User: The target is dynactin subunit 5, with this sequence: MELREINYNKGDYVETASGNKVCRQTVLCGSQNIILQGKVIVQSEAIIRGDLANVRTGRYCIISKEAVIRPPYKKFSKGVAFFPLVMGDHVFVGEGSLVSAGVVGSYVYIGKNCVIGRRCILKDCCVIEDNTVLAPETVVPPFTRYGGSPGMNIGDLPECQADLMVDYTRSYYQHFQPTKII

The starting nanobody is: EVQLLESGGGEVQPGGSLRLSCAASGFTLSSYPMSWYRQAPGKQREWVSTISVLGYTEYAESVKGRFTISRDNAKNTLYLQMSSLRAEDTAVYYCARGKPDAIGSNKEEGMDVWGQGTLVTVKP

In silico complex, binder last:
Amino acid sequence: MELREINYNKGDYVETASGNKVCRQTVLCGSQNIILQGKVIVQSEAIIRGDLANVRTGRYCIISKEAVIRPPYKKFSKGVAFFPLVMGDHVFVGEGSLVSAGVVGSYVYIGKNCVIGRRCILKDCCVIEDNTVLAPETVVPPFTRYGGSPGMNIGDLPECQADLMVDYTRSYYQHFQPTKII
Amino acid sequence: EVQLLESGGGEVQPGGSLRLSCAASGFTLSSYPMSWYRQAPGKQREWVSTISVLGYTEYAESVKGRFTISRDNAKNTLYLQMSSLRAEDTAVYYCARGKPDAIGSNKEEGMDVWGQGTLVTVKP
């Protein structure tokens, strides 16, 4: 639950007016379509493809190193369309994960090196284990744990999961501080 | 008090150049996406350019290759360098601040603070 202090080089991050901390070494394509609702951390080498469609996160989300946030597409008889990616509050996206969900709820934990297939729906308070591959259009129910390749339900989560994610993400943000200069 | 104050407008011949400035006070310019808009007589205000919080720049198609948006964080000032000016560039130019949540913005409704404008006239 409690995290040790994570110090970053002050010159490597931009702090926005709403308290977002965004690494300069990120790729935020289509910046006009990207909304980070405050106190969001976007770490090095992360990619957000706002050029494909709108991407919106809630507050206190963590987009870890090398994670890719990519709006989903759907093929139609006359072409391809991209759909918005919407993420709730207090979401953790682990290192190297590719998220092509249409909806990620609030209080969602996505582990390392996951592939969240196109137009998945990750409902509130779910956990995606490290190295999970979710097939396109998978619906993950609230308070469930999914794992494996292909990703499958591997258990239920306690009712306190929302509180745990609030604590985790707020603590993460509070301990994500620039290195003091002495 | 939050304010944006444009300057640098004036008359110029076709093919000429101008640099517009927008001094920001009451907030840190680099923490917000910043944009230039313009409004020609009898027309709706249109987006010209945006510099994102990370420094990425975008331009309306009509000005690409001719205009350059930039900022000087130490002076808390936004700039628009205009070159190869044409008669259709004649307008009042506005500096605008995007909302705190936005990384960038090219839509007027996404702006929460506006300057009063500076007139640019390109003689026919």

Advisor: Every structure and outcome discussed here is predicted by a model, and none comes from a binding measurement.

User: What happens with leucine in place of the binder's Val53, in CDR2?

Advisor: The calculation strongly disfavors it. Valine rests against the target's Val14 and Thr16, whereas the leucine variant cannot be placed on the target with confidence. Leucine is longer and branches farther from the backbone, so it may not fit the space that valine fills. The starting design remains the parent sequence.

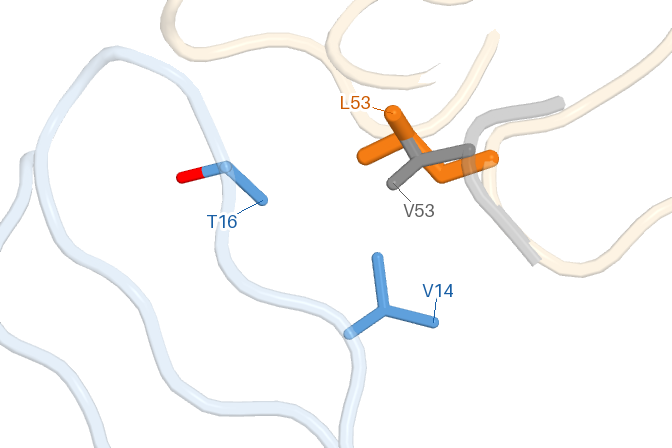
Leucine (orange) in place of Val53 (gray), with the target's Val14 and Thr16 in blue. Dashes in these pictures mark polar contacts in a single prediction; the text follows the consensus of the predictions, so the two can differ.

User: And methionine in place of Ile103, in CDR3?

Advisor: This mutation is favored and enters the parent sequence. Isoleucine lies against the target's Ser31, Ile34 and Leu36, with a backbone-to-backbone hydrogen bond to Ile34. Methionine keeps all of that and also reaches the target's Leu28, which suggests that a long, flexible side chain suits this largely hydrophobic patch. Nearby, the binder's Asp101 gains a hydrogen bond to the target's Ser18.

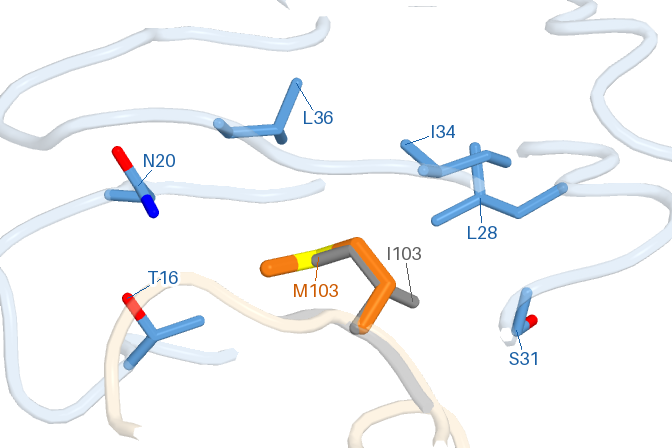
Methionine in place of Ile103, with the target's Thr16, Asn20, Leu28, Ser31, Ile34 and Leu36.

User: How does aspartate in place of Ser52, in CDR2, fare?

Advisor: The calculation favors it, so it is carried forward with Met103. Serine only grazes the target's Ser31, while aspartate sits against that residue and forms a hydrogen bond with it. A carboxylate is a good hydrogen bond acceptor, and its extra reach probably closes the gap. The binder's Asp101 also settles against the target's Leu36.

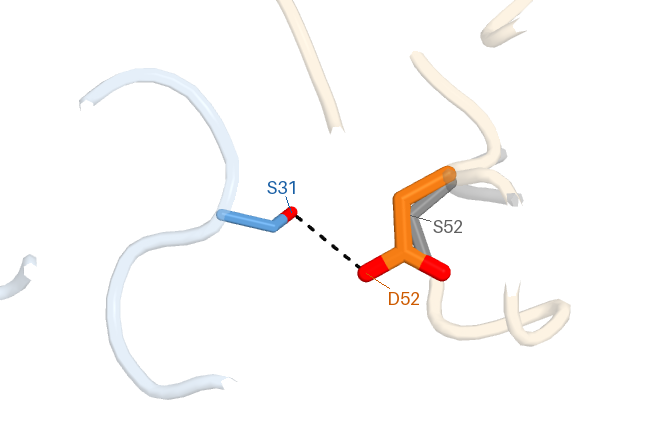
Aspartate in place of Ser52, with the target's Ser31.

User: What about asparagine in place of Gly104, in CDR3?

Advisor: It is heavily disfavored, and glycine stays. Glycine makes a backbone-to-backbone hydrogen bond with the target's Ser31. Asparagine trades this for a different hydrogen bond to that serine and leans on both it and Gln32, but the binder's Asp101 loses its bond to the target's Ser18 and its packing against Leu36. Making room for a side chain may distort the loop, at a cost the new contacts do not repay.

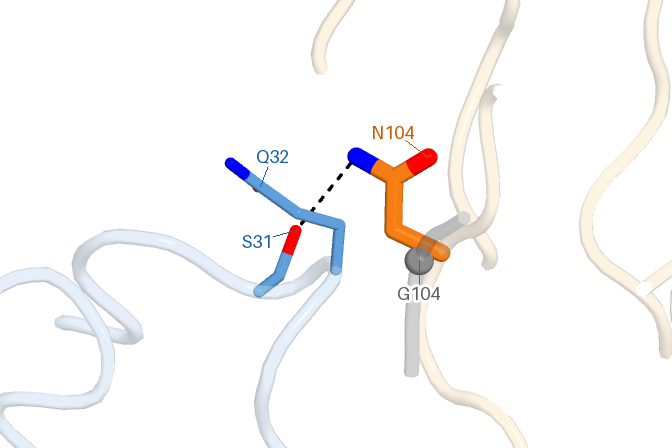
Asparagine in place of Gly104, with the target's Ser31 and Gln32.

User: What does threonine in place of Pro33, in CDR1, do?

Advisor: The variant is disfavored by a wide margin and is dropped. Neither residue keeps a consistent contact with the target, so the contacts do not explain this. Proline restricts the backbone and might help hold CDR1 in shape.

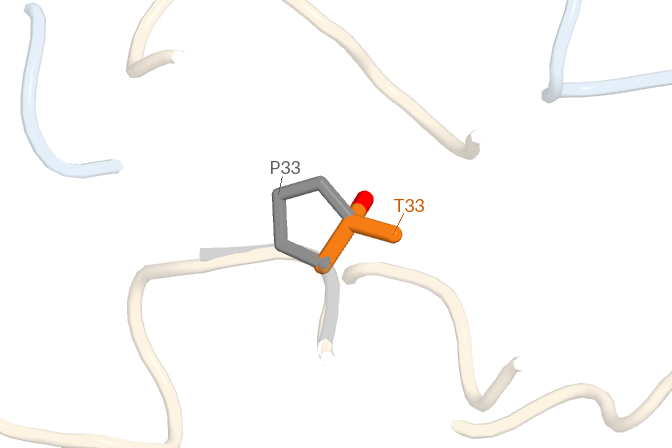
Threonine in place of Pro33, with no target residue near enough to be drawn.

User: And histidine in place of Asn106, in CDR3?

Advisor: The calculation is essentially indifferent, so the parent sequence keeps asparagine. Both side chains rest against the target's Gln32, and the ring appears to offer no advantage over the amide.

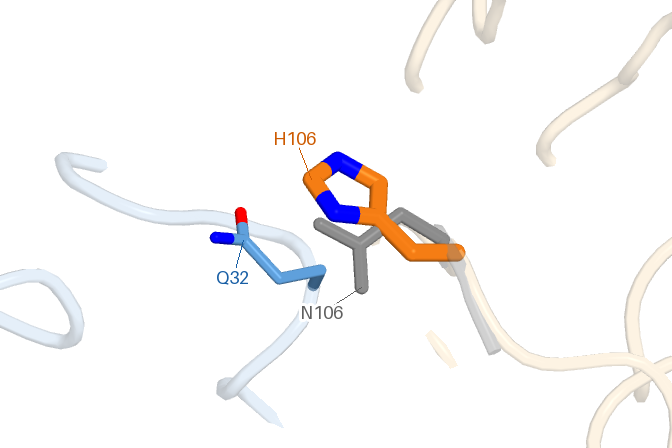
Histidine in place of Asn106, with the target's Gln32.

User: What happens with aspartate in place of Gly104?

Advisor: This is strongly disfavored and is not kept. Where glycine bonds to the backbone of the target's Ser31, aspartate leaves the model without a reliable arrangement of the complex. Since neutral asparagine also fares badly, charge alone is an unlikely cause. The loop more probably needs glycine's small size or its backbone freedom.

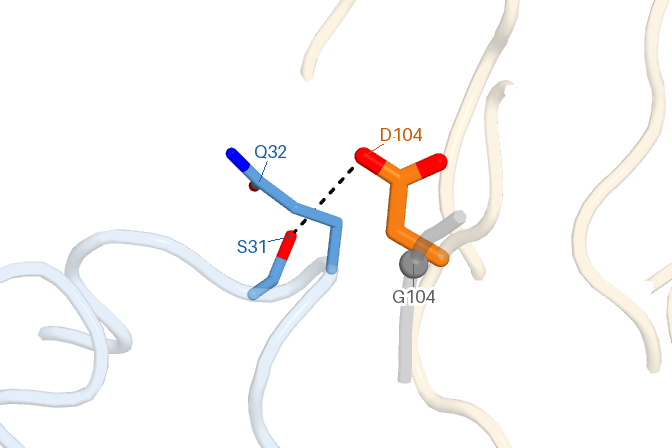
Aspartate in place of Gly104, with the target's Ser31 and Gln32.

User: How about threonine in place of Ser105, in CDR3?

Advisor: It comes out about level with the parent sequence, which retains serine. Either residue merely brushes the target's Gln32, so the added methyl group seems to have little to interact with.

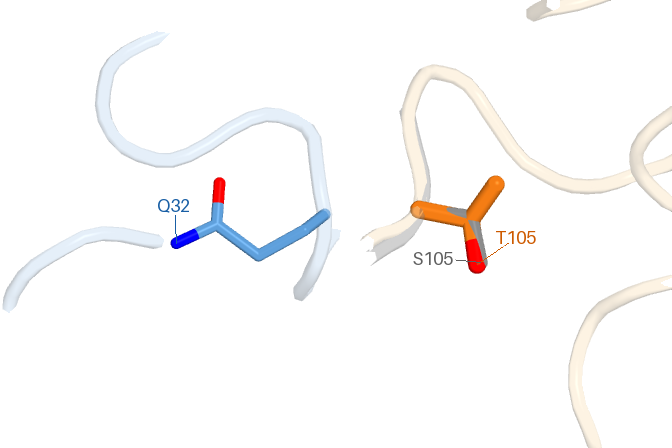
Threonine in place of Ser105, with the target's Gln32.

User: And tryptophan in place of Asp52?

Advisor: The calculation disfavors it sharply, and aspartate stays. Aspartate touches and hydrogen-bonds to the target's Ser31, but with tryptophan no dependable binding geometry emerges. The bulky indole is probably too large for a site that accommodates serine or aspartate, and it cannot accept a hydrogen bond as a carboxylate does.

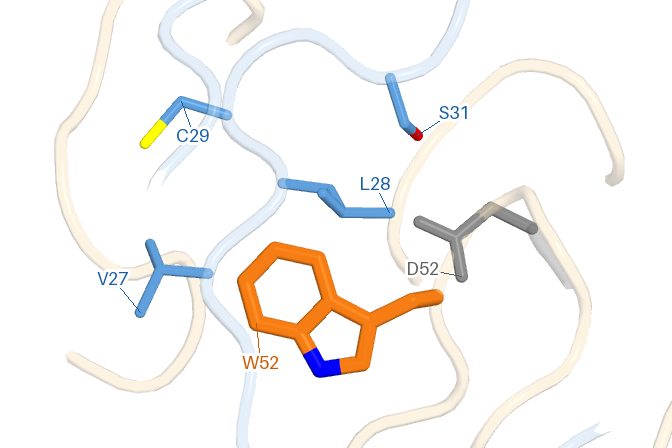
Tryptophan in place of Asp52, with the target's Val27, Leu28, Cys29 and Ser31.

User: What does proline in place of Ala102, in CDR3, do?

Advisor: Proline is heavily disfavored, leaving the parent sequence unchanged. Alanine only skims the target's Ile34 and Ile35, yet the variant cannot be positioned with confidence. The binder's flanking residues, Asp101 and Met103, bond to the backbone of a target strand at Leu36 and Ile34. Proline's ring may bend this stretch away from the shape that the pairing requires.

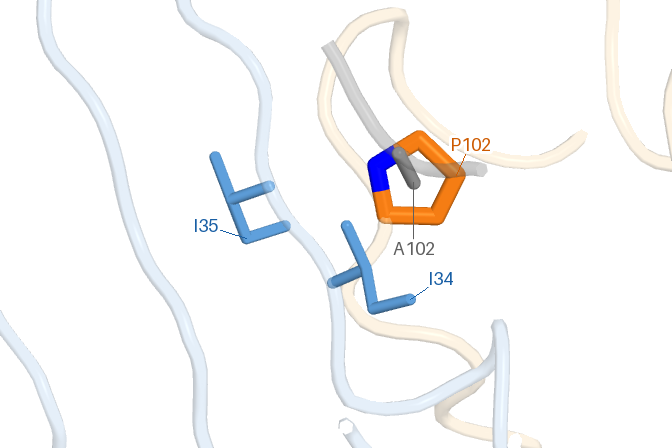
Proline in place of Ala102, laid onto the parent's pose, with the target's Ile34 and Ile35.

User: What about aspartate in place of Asn106?

Advisor: It is neither favored nor disfavored to any real degree, and asparagine is retained. Aspartate lies against the target's Gln32, just as asparagine and histidine do. This contact seems tolerant of changes in both shape and charge.

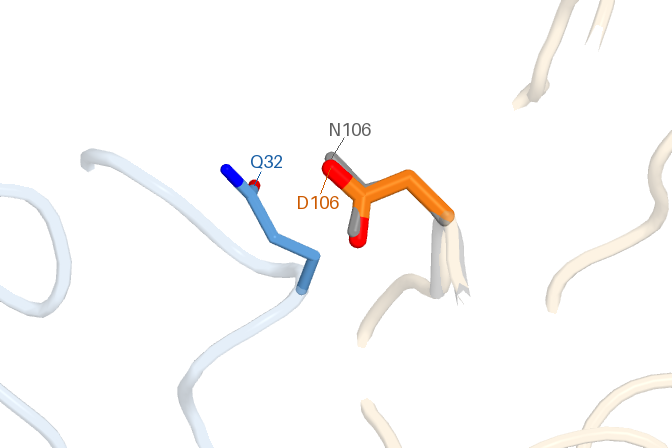
Aspartate in place of Asn106, with the target's Gln32.

User: How does glutamine in place of Met103 fare?

Advisor: The calculation strongly disfavors it, so methionine remains. In the parent sequence, methionine touches the target's Thr16, Leu28, Ser31, Ile34 and Leu36. Glutamine keeps the backbone bond to Ile34 and the contacts with the hydrophobic residues, but loses Thr16 and Ser31. The binder's Asp101 also gives up its bond to the target's Ser18 and its packing on Leu36. Glutamine and methionine are similar in length, so the likely problem is burying a polar amide among nonpolar side chains.

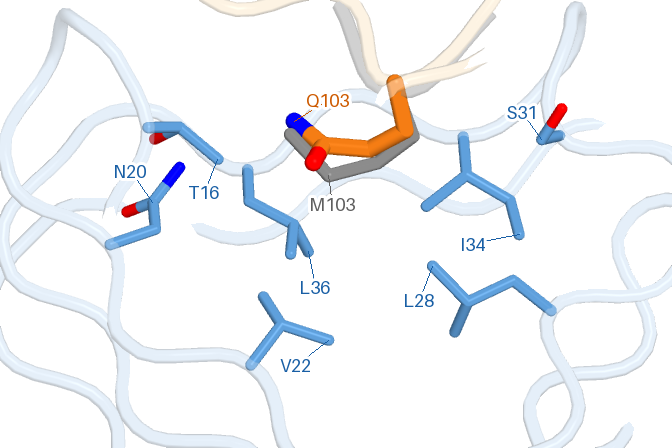
Glutamine in place of Met103, with the target's Thr16, Asn20, Val22, Leu28, Ser31, Ile34 and Leu36.

User: And glycine in place of Leu54, in CDR2?

Advisor: That variant is disfavored by a large margin and is set aside. Leucine covers the target's Val14, Val22 and Leu28, while glycine makes no lasting contact. The binder's Met103 also loses the target's Leu28, and Asp101 again loses its Ser18 bond and Leu36 packing. Leucine therefore seems both to bury hydrophobic surface and to help seat CDR3.

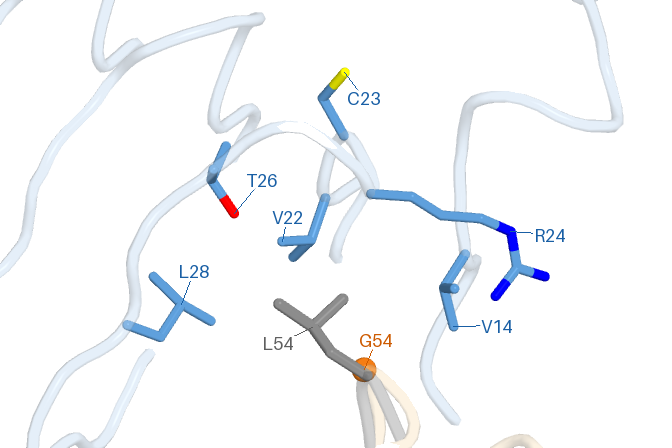
Glycine in place of Leu54, with the target's Val14, Val22, Cys23, Arg24, Thr26 and Leu28.

User: What happens with serine in place of Tyr56, in CDR2?

Advisor: Serine is favored and joins the parent sequence. Tyrosine bonds to the backbone of the target's Thr26 in the starting design, but by this stage it only glances off the target's Arg24. Serine has no persistent contact, so no new interaction accounts for the gain. Removing a large, little-used ring may let the loop settle more easily.

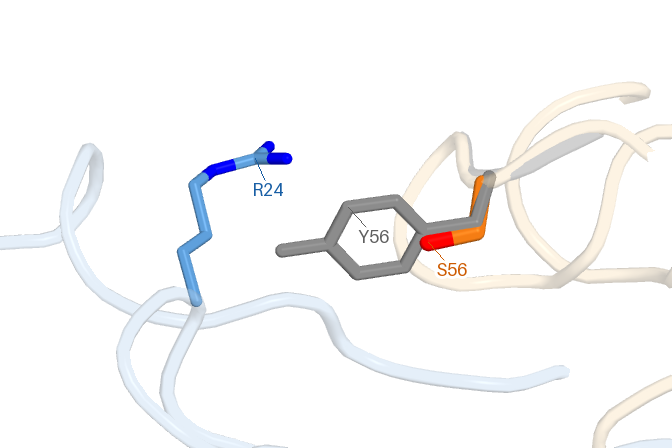
Serine in place of Tyr56, with the target's Arg24.

User: And glutamine in place of the binder's own Ser31, in CDR1?

Advisor: The calculation shows no real preference, and serine stays. Glutamine loses serine's hydrogen bond to the backbone of the target's Glu15, but still lies against Thr16 and Ala17 and keeps the backbone bond to Ala17. The bond to Glu15 thus appears dispensable.

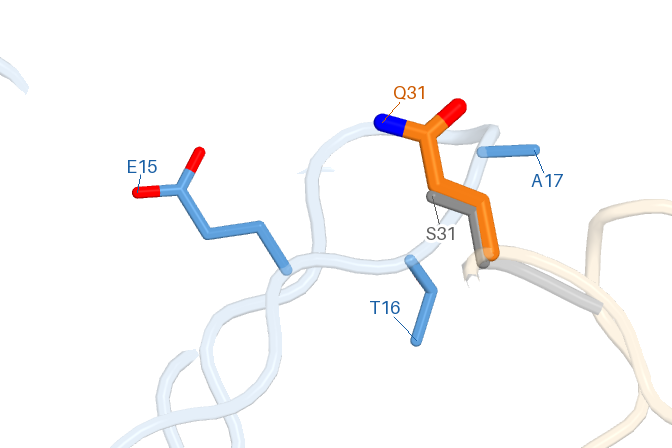
Glutamine in place of the binder's Ser31, with the target's Glu15, Thr16 and Ala17.

User: Which design comes out best overall?

Advisor: It has aspartate in place of Ser52, serine in place of Tyr56 and methionine in place of Ile103. The calculation strongly favors it over the starting design and predicts its interface with confidence.

Its sequence is: EVQLLESGGGEVQPGGSLRLSCAASGFTLSSYPMSWYRQAPGKQREWVSTIDVLGSTEYAESVKGRFTISRDNAKNTLYLQMSSLRAEDTAVYYCARGKPDAMGSNKEEGMDVWGQGTLVTVKP

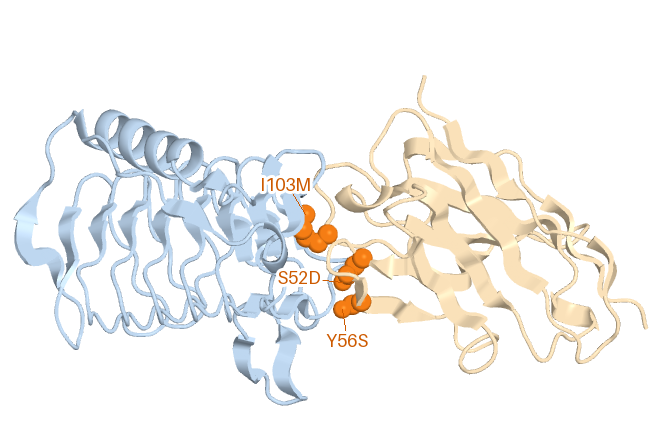
The whole final complex, with the target in pale blue, the binder in pale orange and the side chains that differ from the start as orange spheres.

User: What does this target want from a binder?

Advisor: The predictions favor sizeable hydrophobic side chains over the target's Val14, Val22, Leu28, Ile34 and Leu36, supplied by the binder's Leu54 and Met103. Beside them, they favor compact valine at binder position 53, against the target's Thr16, and a short hydrogen bond acceptor, aspartate, at 52, facing the target's Ser31.

Backbone hydrogen bonds carry much of the remaining modelled interface. The binder's Ser31, Pro100, Asp101, Met103 and Gly104 pair with the target's Ala17, Ser18, Leu36, Ile34 and Ser31, respectively, and Asp101 also bonds to Ser18. Serine is preferred to tyrosine at binder position 56, while 31, 105 and 106 tolerate the polar replacements tried.

The predictions argue against leucine at 53, a bulky ring at 52, removing the side chain at 54 and a polar amide at 103. They also favor leaving Pro33 and Gly104 alone and keeping proline out of 102, probably because residues with little or no side-chain contact can still set the shape of the loops.